# Designing a minibinder for a bacterial transposase IS200-like domain-containing protein

Target sequence: MVTAGTWRKHPIFRVGAPLRMLHDALLVIADKHSWRLEAWAVFPNHYHFVAAAPADAGSLRPFLRELHSRTAIAINHHDHAGNRRVWHNYWDTRLTYQGAYFARLNYVHQNPVKHGVVPVANQYPWCSAAWFEGTAAPALVQTIYGFKTDRVNVRDDF

Starting binder: QSEAERRALFNRFLSIVLFIRLFKPDITAEDFERLIETSPIFRYYFRQFKRVQGEDKLALVLSLFQ

Structure prediction before any mutation:
């Protein structure tokens, strides 16, 4: 599971075209690096995702480096901000057992509700919940949504 | 659905297509079709677009791939 935040938590990727750009860049660059996104939630000042690693597990750093570099260049050009610092840090956790994995999938899918942006997760366009509900087996959706998220220890003070 | 919802979905899919071309400028229509076939995520957005926008607007978007 990966979490990243903007410098000083500033909402640099504002609602509208900037936020859409960050979301779409995540999807396209993840595919370019063969990281299979399984859950994602993207906000103006941070994102979370869960993804399956490619066979070469060492490729996370190149993937995030390109994502952060490309999105920082694009938003700074859009804002005429020169060489503004955009990204702060990222944090990653390897998920090695099913219980931790399912809880974090649900945490990410429901993250827009946790942040109070929408009353139902599938109403947030920059989250995987609508995709997950529309593509996964209904029994799997019900199982994942039943996992408690209150003990998921991730940085989410955004 | 409403006109605003149809326009939002068109812009979202168009944005994804343009980002694919940005990172792979030589992508062909065959490469795009392979992406839709192999990626559940891009296939989901493609089906939503096709269902709402119809074949004529789909052909316009696909013309961006030569």
């Amino acid at each position: 599971m990966v979490t990243a935040g903007t410098w000083r938590k500033h909402p640099i990727f504002r609602v509208g075209a900037p936020l859409r750009m960050l979301h779409d860049a995540l999807l396209v660059i993840a595919d370019k690096h063969s990281w299979r996104l399984e859950a994602w939630a993207v906000f103006p000042n941070h994102y979370h995702f869960v993804a399956a690693a490619p066979a070469d597990a060492g490729s996370l750093r190149p993937f995030l480096r390109e994502l952060h570099s490309r999105t920082a260049i694009a938003i700074n050009h859009h804002d005429h901000a020169g060489n503004r610092r955009v990204w702060h840090n990222y944090w990653d956790t390897r998920l090695t057992y099913q219980g931790a994995y399912f809880a974090r999938l649900n945490y990410v899918h429901q993250n827009p509700v946790k942040h109070g942006v929408v009353p139902v997760a599938n109403q947030y366009p920059w989250c995987s919940a609508a995709w997950f509900e529309g593509t996964a087996a209904p029994a799997l959706v019900q199982t994942i949504y039943g996992f408690k998220t209150d003990r998921v220890n991730v940085r989410d003070d955004f | 659905q409403s006109e605003a919802e149809r326009r939002a979905l068109f812009n979202r899919f168009l944005s994804i297509v343009l980002f694919i071309r940005l990172f792979k400028p030589d992508i062909t229509a065959e490469d795009f079709e392979r992406l839709i076939e192999t990626s559940p995520i891009f296939r989901y957005y493609f089906r939503q677009f096709k269902r709402v926008q119809g074949e004529d607007k789909l052909a316009l978007v696909l013309s961006l791939f030569q």

All structures and effects on binding described here are computed predictions, not measurements.

## Around the target's Val28 and Asp24

What happens when I20V and P40A are combined? In the starting design, our reference, binder Ile20 rests on target Val28, and the backbone of binder Pro40 hydrogen-bonds to target Trp131. The mutant ranks worse and has no reliable predicted pose. Valine may reach less far, or alanine may loosen the geometry that proline sets; the pair cannot separate these effects.

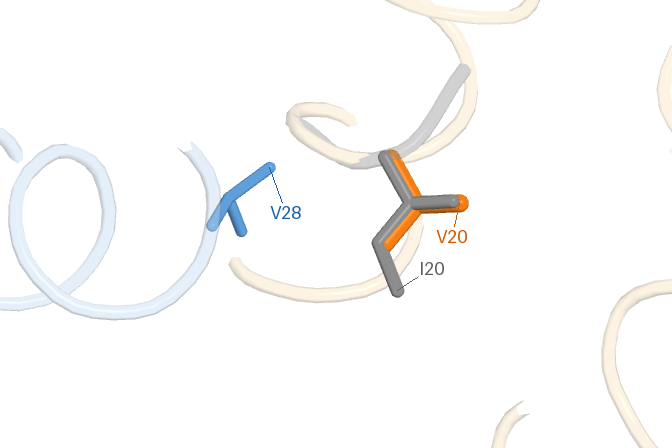
I20V beside target Val28, with the old side chain gray, the new one orange and target residues blue. Here and below, any dashes link polar atoms that lie close in one sampled model; the text follows the consensus of the predictions, so the two can differ.

How do F19K and F23M fare together? Binder Phe19 lies on target Met21, Ala25 and Val28, while binder Phe23 meets target Val28, Ile29 and Arg70. This pair ranks worse, and its placement is uncertain. A charged lysine probably suits that oily patch poorly, though either swap could be responsible.

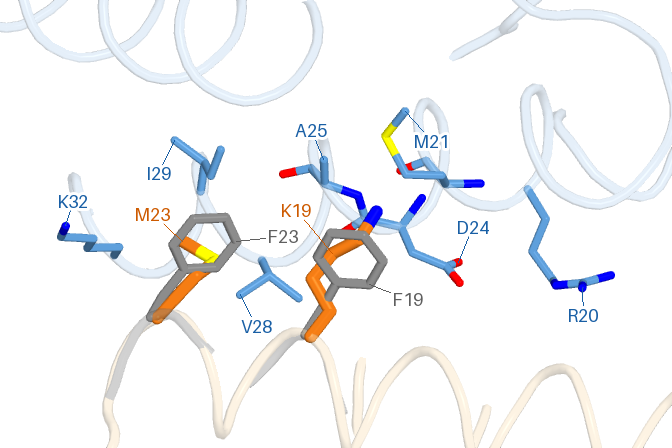
F19K and F23M, overlaid on the reference pose, near target Met21, Ala25, Val28 and Ile29.

What about F19W alone? This puts a larger ring system where binder Phe19 covers target Met21, Ala25 and Val28. It ranks worse, with no convincing binding mode. Tryptophan keeps the aromatic character, so the patch may be selective for size and shape.

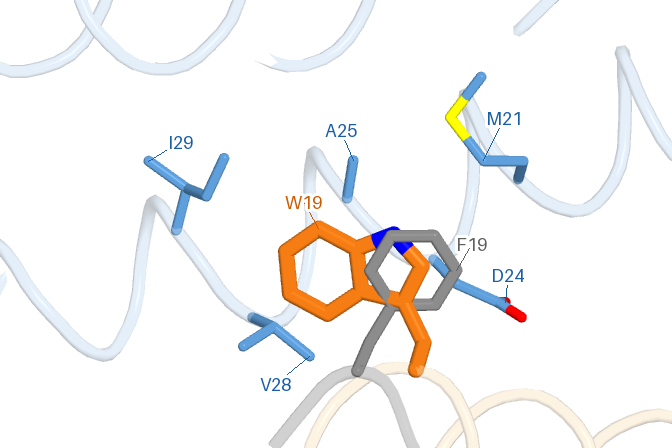
F19W with target Met21, Asp24, Ala25, Val28 and Ile29.

Can S15V stand in for the serine? Binder Ser15 sits against target Arg20 and hydrogen-bonds to target Asp24. The valine mutant ranks worse and cannot be placed with confidence. Valine has no hydroxyl to offer the aspartate, which is a plausible cause.

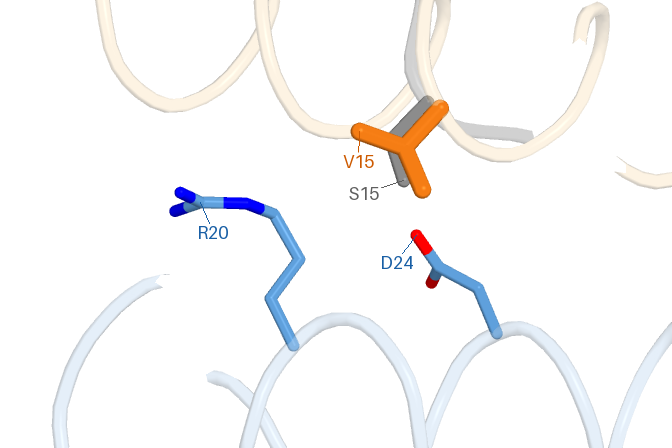
S15V next to target Arg20 and Asp24.

What does F42I do? Binder Phe42, in the third helix, lies across target Leu27, Val28 and Asp31. The result is a worse rank, without a dependable pose. Isoleucine is also hydrophobic, but probably cannot cover this surface as a flat ring does.

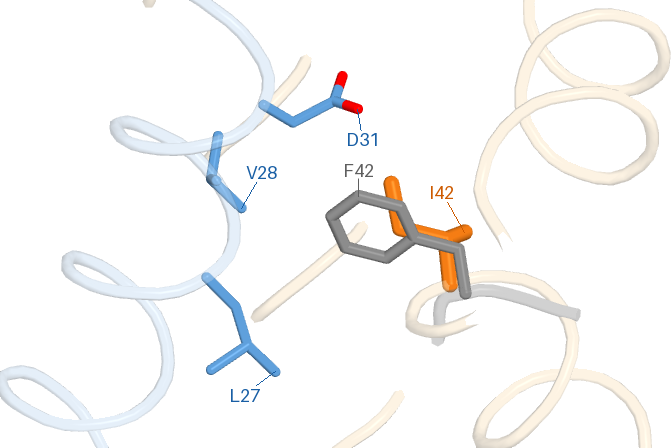
F42I facing target Leu27, Val28 and Asp31.

## The loop and body of the binder's first helix

Does K24M make a difference? Binder Lys24, in the loop after the first helix, has no lasting contact with the target. The mutant ranks far better and becomes the reference.

The new Met24 nestles against target Val28, Ile29 and Lys32. Binder Phe23 gives up its earlier packing to rest on target Ala74 and form a backbone hydrogen bond with target Arg70, while binder Leu35 reaches target Asp31. Removing a positive charge near the target's Lys32 may be what lets the loop settle there.

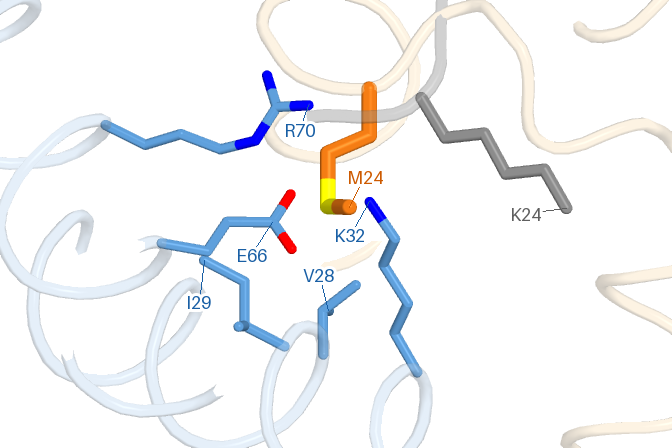
K24M, with the old binder overlaid on the new pose, near target Val28, Ile29, Lys32 and Arg70.

How does the first helix respond to I16P? Binder Ile16 leans on target Asp24. With proline, the design ranks far worse and loses its confident placement. Proline lacks the backbone NH that a helix needs, so it probably distorts a segment carrying much of the interface.

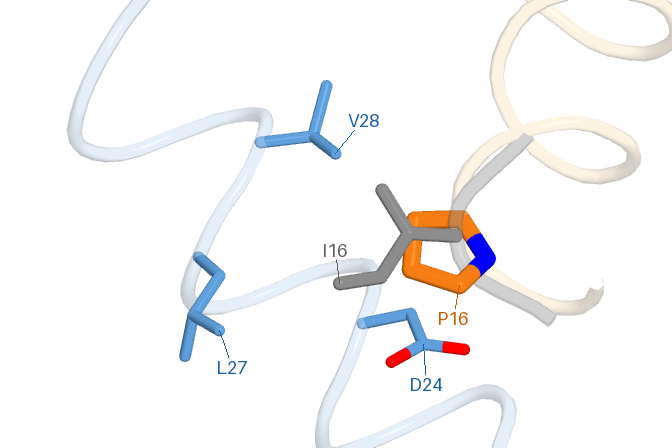
I16P near target Asp24, Leu27 and Val28.

## From the target's Asp31 to Trp131

What follows from L35V with F42Y? Binder Leu35 touches target Asp31, as does binder Phe42, which also covers target Leu27 and Val28. Together the swaps rank far worse, and no trustworthy pose emerges. Either the shorter valine or the tyrosine's added hydroxyl could be at fault.

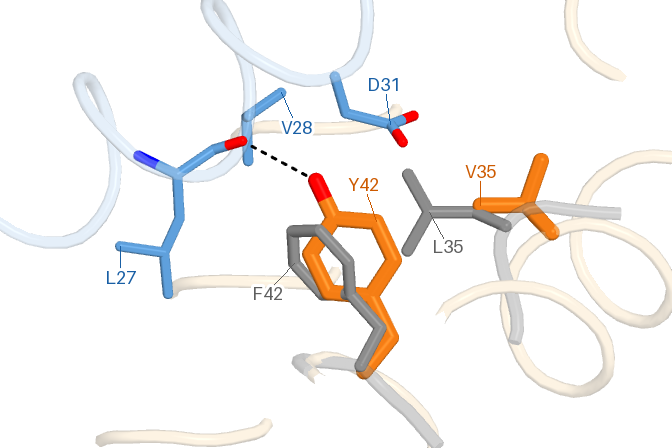
F42Y and L35V with target Leu27, Val28 and Asp31.

Is Y44R tolerated? Binder Tyr44 lies against target Trp131 and Thr135. Arginine ranks far worse, leaving the binding mode unresolved. Although it can stack on tryptophan, a flexible, charged side chain may be a poor substitute for a rigid ring here.

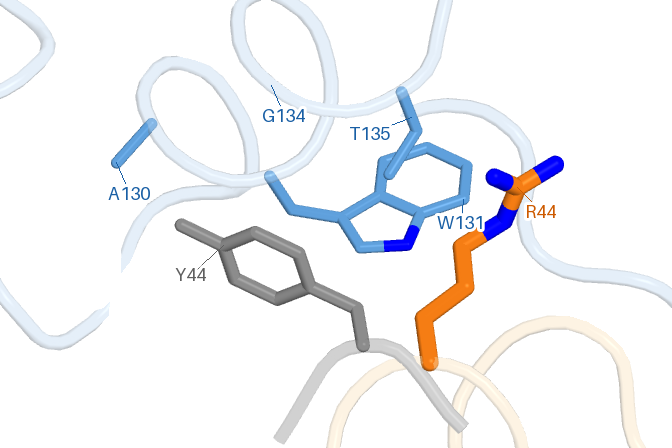
Y44R alongside target Ala130, Trp131, Gly134 and Thr135.

And if F23W accompanies L35V? Binder Phe23 contacts target Ala74 and, through its backbone, target Arg70; binder Leu35 meets target Asp31. The combination ranks far worse and has no reliable pose. Tryptophan may crowd the end of the helix, but L35V is shared with the earlier pair and could explain both results.

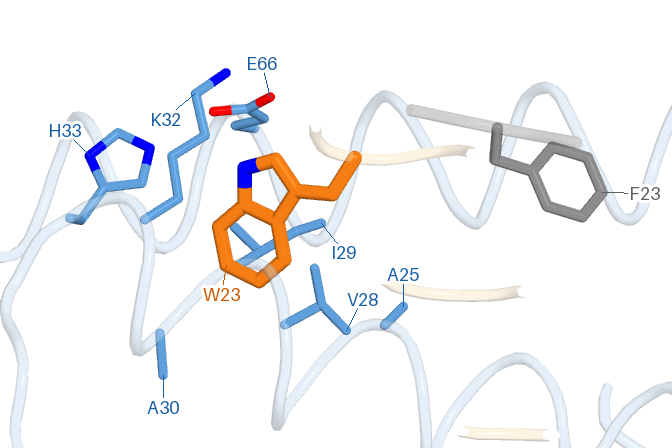
F23W, overlaid on the reference pose, near target Val28, Ile29, Lys32 and Glu66.

## The binder's third helix against Leu27

How does I41M compare? Binder Ile41 occupies a hydrophobic pocket made of target Leu27, Leu37, Trp40 and Trp131. Methionine ranks far worse, with an uncertain placement. Its long, unbranched chain probably fits the pocket less snugly.

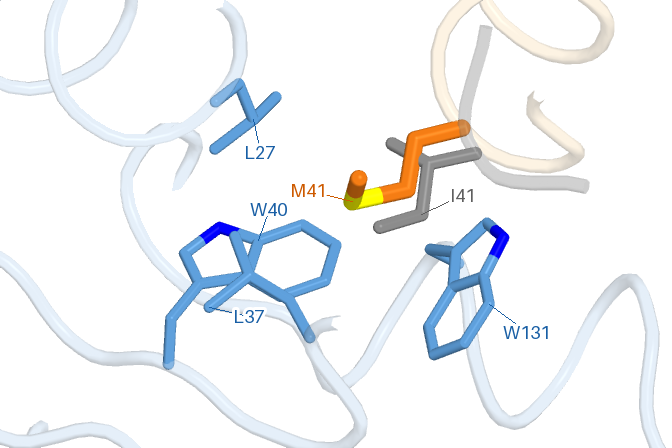
I41M among target Leu27, Leu37, Trp40 and Trp131.

Does the pocket distinguish isomers, as in I41L? Leucine offers the same atoms as binder Ile41 to target Leu27, Leu37, Trp40 and Trp131, but branches one carbon farther out. This mutant also ranks far worse and lacks a credible pose. Matching volume and hydrophobicity appears insufficient without the matching shape.

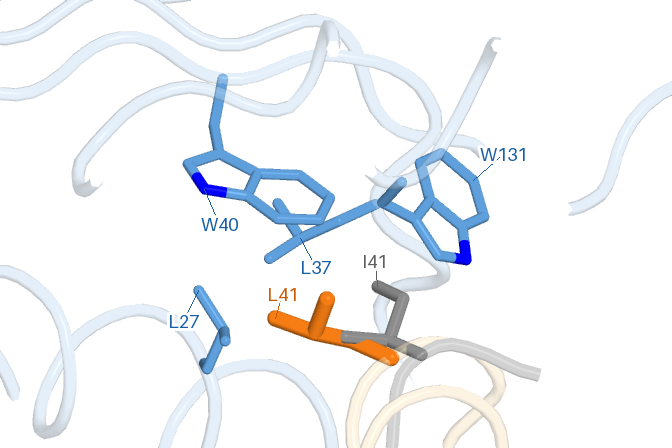
I41L, overlaid on the reference pose, with target Leu27, Leu37, Trp40 and Trp131.

What about F42L next door? It replaces the binder ring that spans target Leu27, Val28 and Asp31. The design ranks worse. Leu42 keeps no stable hold on the target, and the changes spread: binder Phe23 leaves target Arg70 and Ala74 for Ile29, Lys32 and Glu66, and binder Met24 loses target Ile29. As with isoleucine, the ring's breadth seems to be missed.

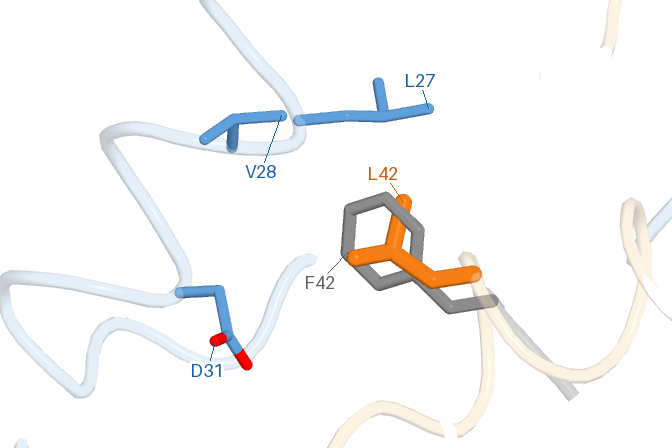
F42L opposite target Leu27, Val28 and Asp31.

Where does I41V land? Valine keeps the branching of binder Ile41, in the pocket of target Leu27, Leu37, Trp40 and Trp131, with one carbon fewer. It ranks far worse and cannot be positioned reliably. Together, the swaps at this position suggest that the pocket needs both isoleucine's branching and its reach.

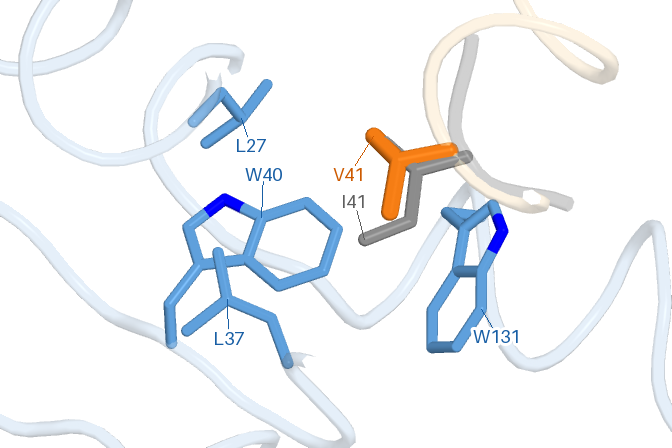
I41V with target Leu27, Leu37, Trp40 and Trp131.

## The binder's first helix, from Arg20 to Lys32 of the target

What comes of pairing I16L with F23A? Binder Ile16 rests on target Asp24, and binder Phe23 engages target Arg70 and Ala74. The mutant ranks better, so both swaps pass into the reference.

Leu16 keeps the packing on target Asp24 and adds a backbone hydrogen bond to it, while the backbone of Ala23 bonds to target Lys32. Binder Phe19 gains target Ile29. Some packing is lost: binder Arg12 with target Pro125, binder Met24 with target Ile29, and binder Leu35 with target Asp31. Leucine and alanine both favor helices, and less bulk may let this helix seat differently, but the pair alone does not show which swap matters.

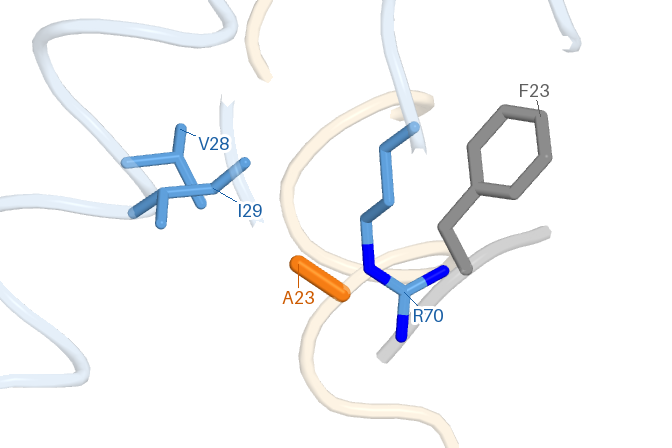
F23A, with the old binder overlaid on the new pose, near target Val28, Ile29 and Arg70.

Does polarity matter in M24Q? Binder Met24 now packs against target Lys32. Glutamine ranks about the same, and the reference keeps methionine. Gln24 only grazes that lysine, which suggests that being uncharged here counts for more than hydrophobic packing.

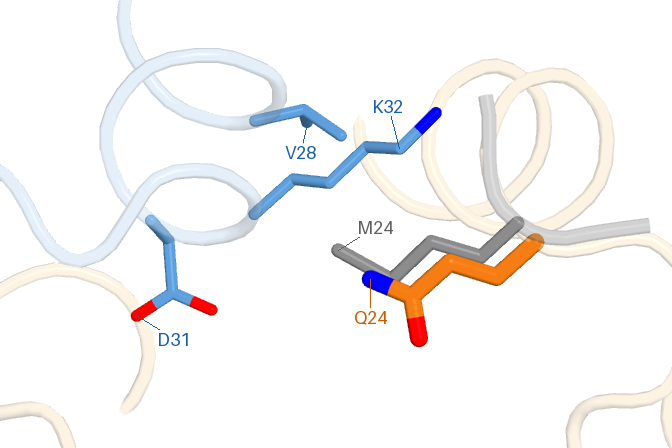
M24Q near target Val28, Asp31 and Lys32.

What is the effect of N11E? Binder Asn11 lies at the edge of the interface, just brushing target Arg20. This swap ranks better and joins the reference. Glu11 makes equally faint contact, so the contacts do not explain the gain. Longer-range attraction to the arginine or a steadier helix might contribute.

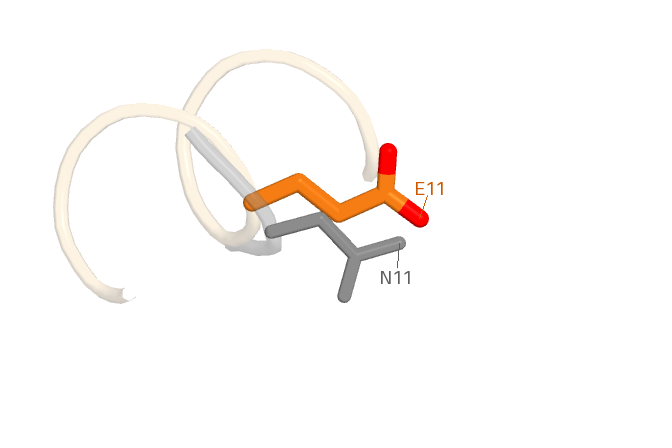
N11E, with no target residue close enough to be drawn.

What happens when A23F restores the original ring? Binder Ala23 hydrogen-bonds through its backbone to target Lys32. The mutant ranks far worse, and alanine stays. Phe23 does pack on target Val28, Ile29 and Arg70, but the bond to Lys32 disappears. Binder Phe19 also loses target Ile29 and Arg70, and binder Ile20 loses target Val28. The ring seems to compete with its neighbors for the same surface. This single swap supports a small residue here, at least in this background.

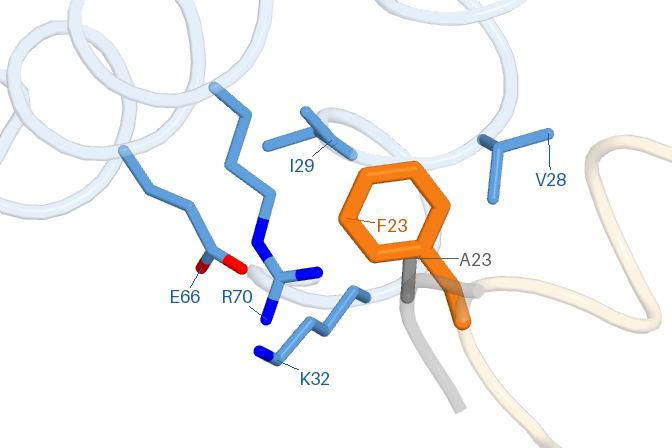
A23F beside target Val28, Ile29, Lys32, Glu66 and Arg70.

## What this target wants from a binder

The best design overall carries N11E, I16L, F23A and K24M. It ranks far better than the start and has a confidently predicted interface.

Final binder: QSEAERRALFERFLSLVLFIRLAMPDITAEDFERLIETSPIFRYYFRQFKRVQGEDKLALVLSLFQ

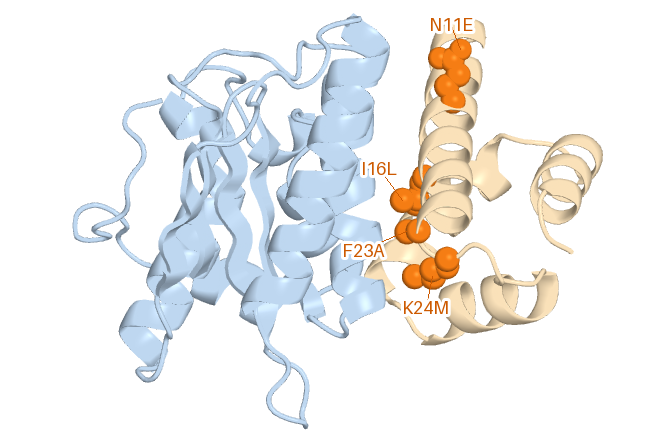
The final complex, with the target pale blue, the binder pale orange and side chains that differ from the start as orange spheres.

On the binder's third helix, the predictions favor precisely shaped hydrophobic side chains: Ile41 in the pocket of target Leu27, Leu37, Trp40 and Trp131, Phe42 over target Leu27, Val28 and Asp31, and Tyr44 against target Trp131 and Thr135. Binder Pro40 and Tyr45 add contacts, though neither was varied alone.

On the first helix, they favor Phe19 on the patch around target Met21, Ala25, Val28 and Ile29, with binder Ile20 also on Val28. Target Asp24 is met by the binder's Ser15 hydroxyl and helix-friendly Leu16. Glutamate is preferred at binder position 11, a small residue at 23, and an uncharged one at 24, near target Lys32.

The predictions argue against proline at binder position 16, valine at 15, extra bulk at 19 or 23, lysine at 24, and loss of the rings at 42 or 44. At position 41, even isoleucine's closest relatives are best avoided.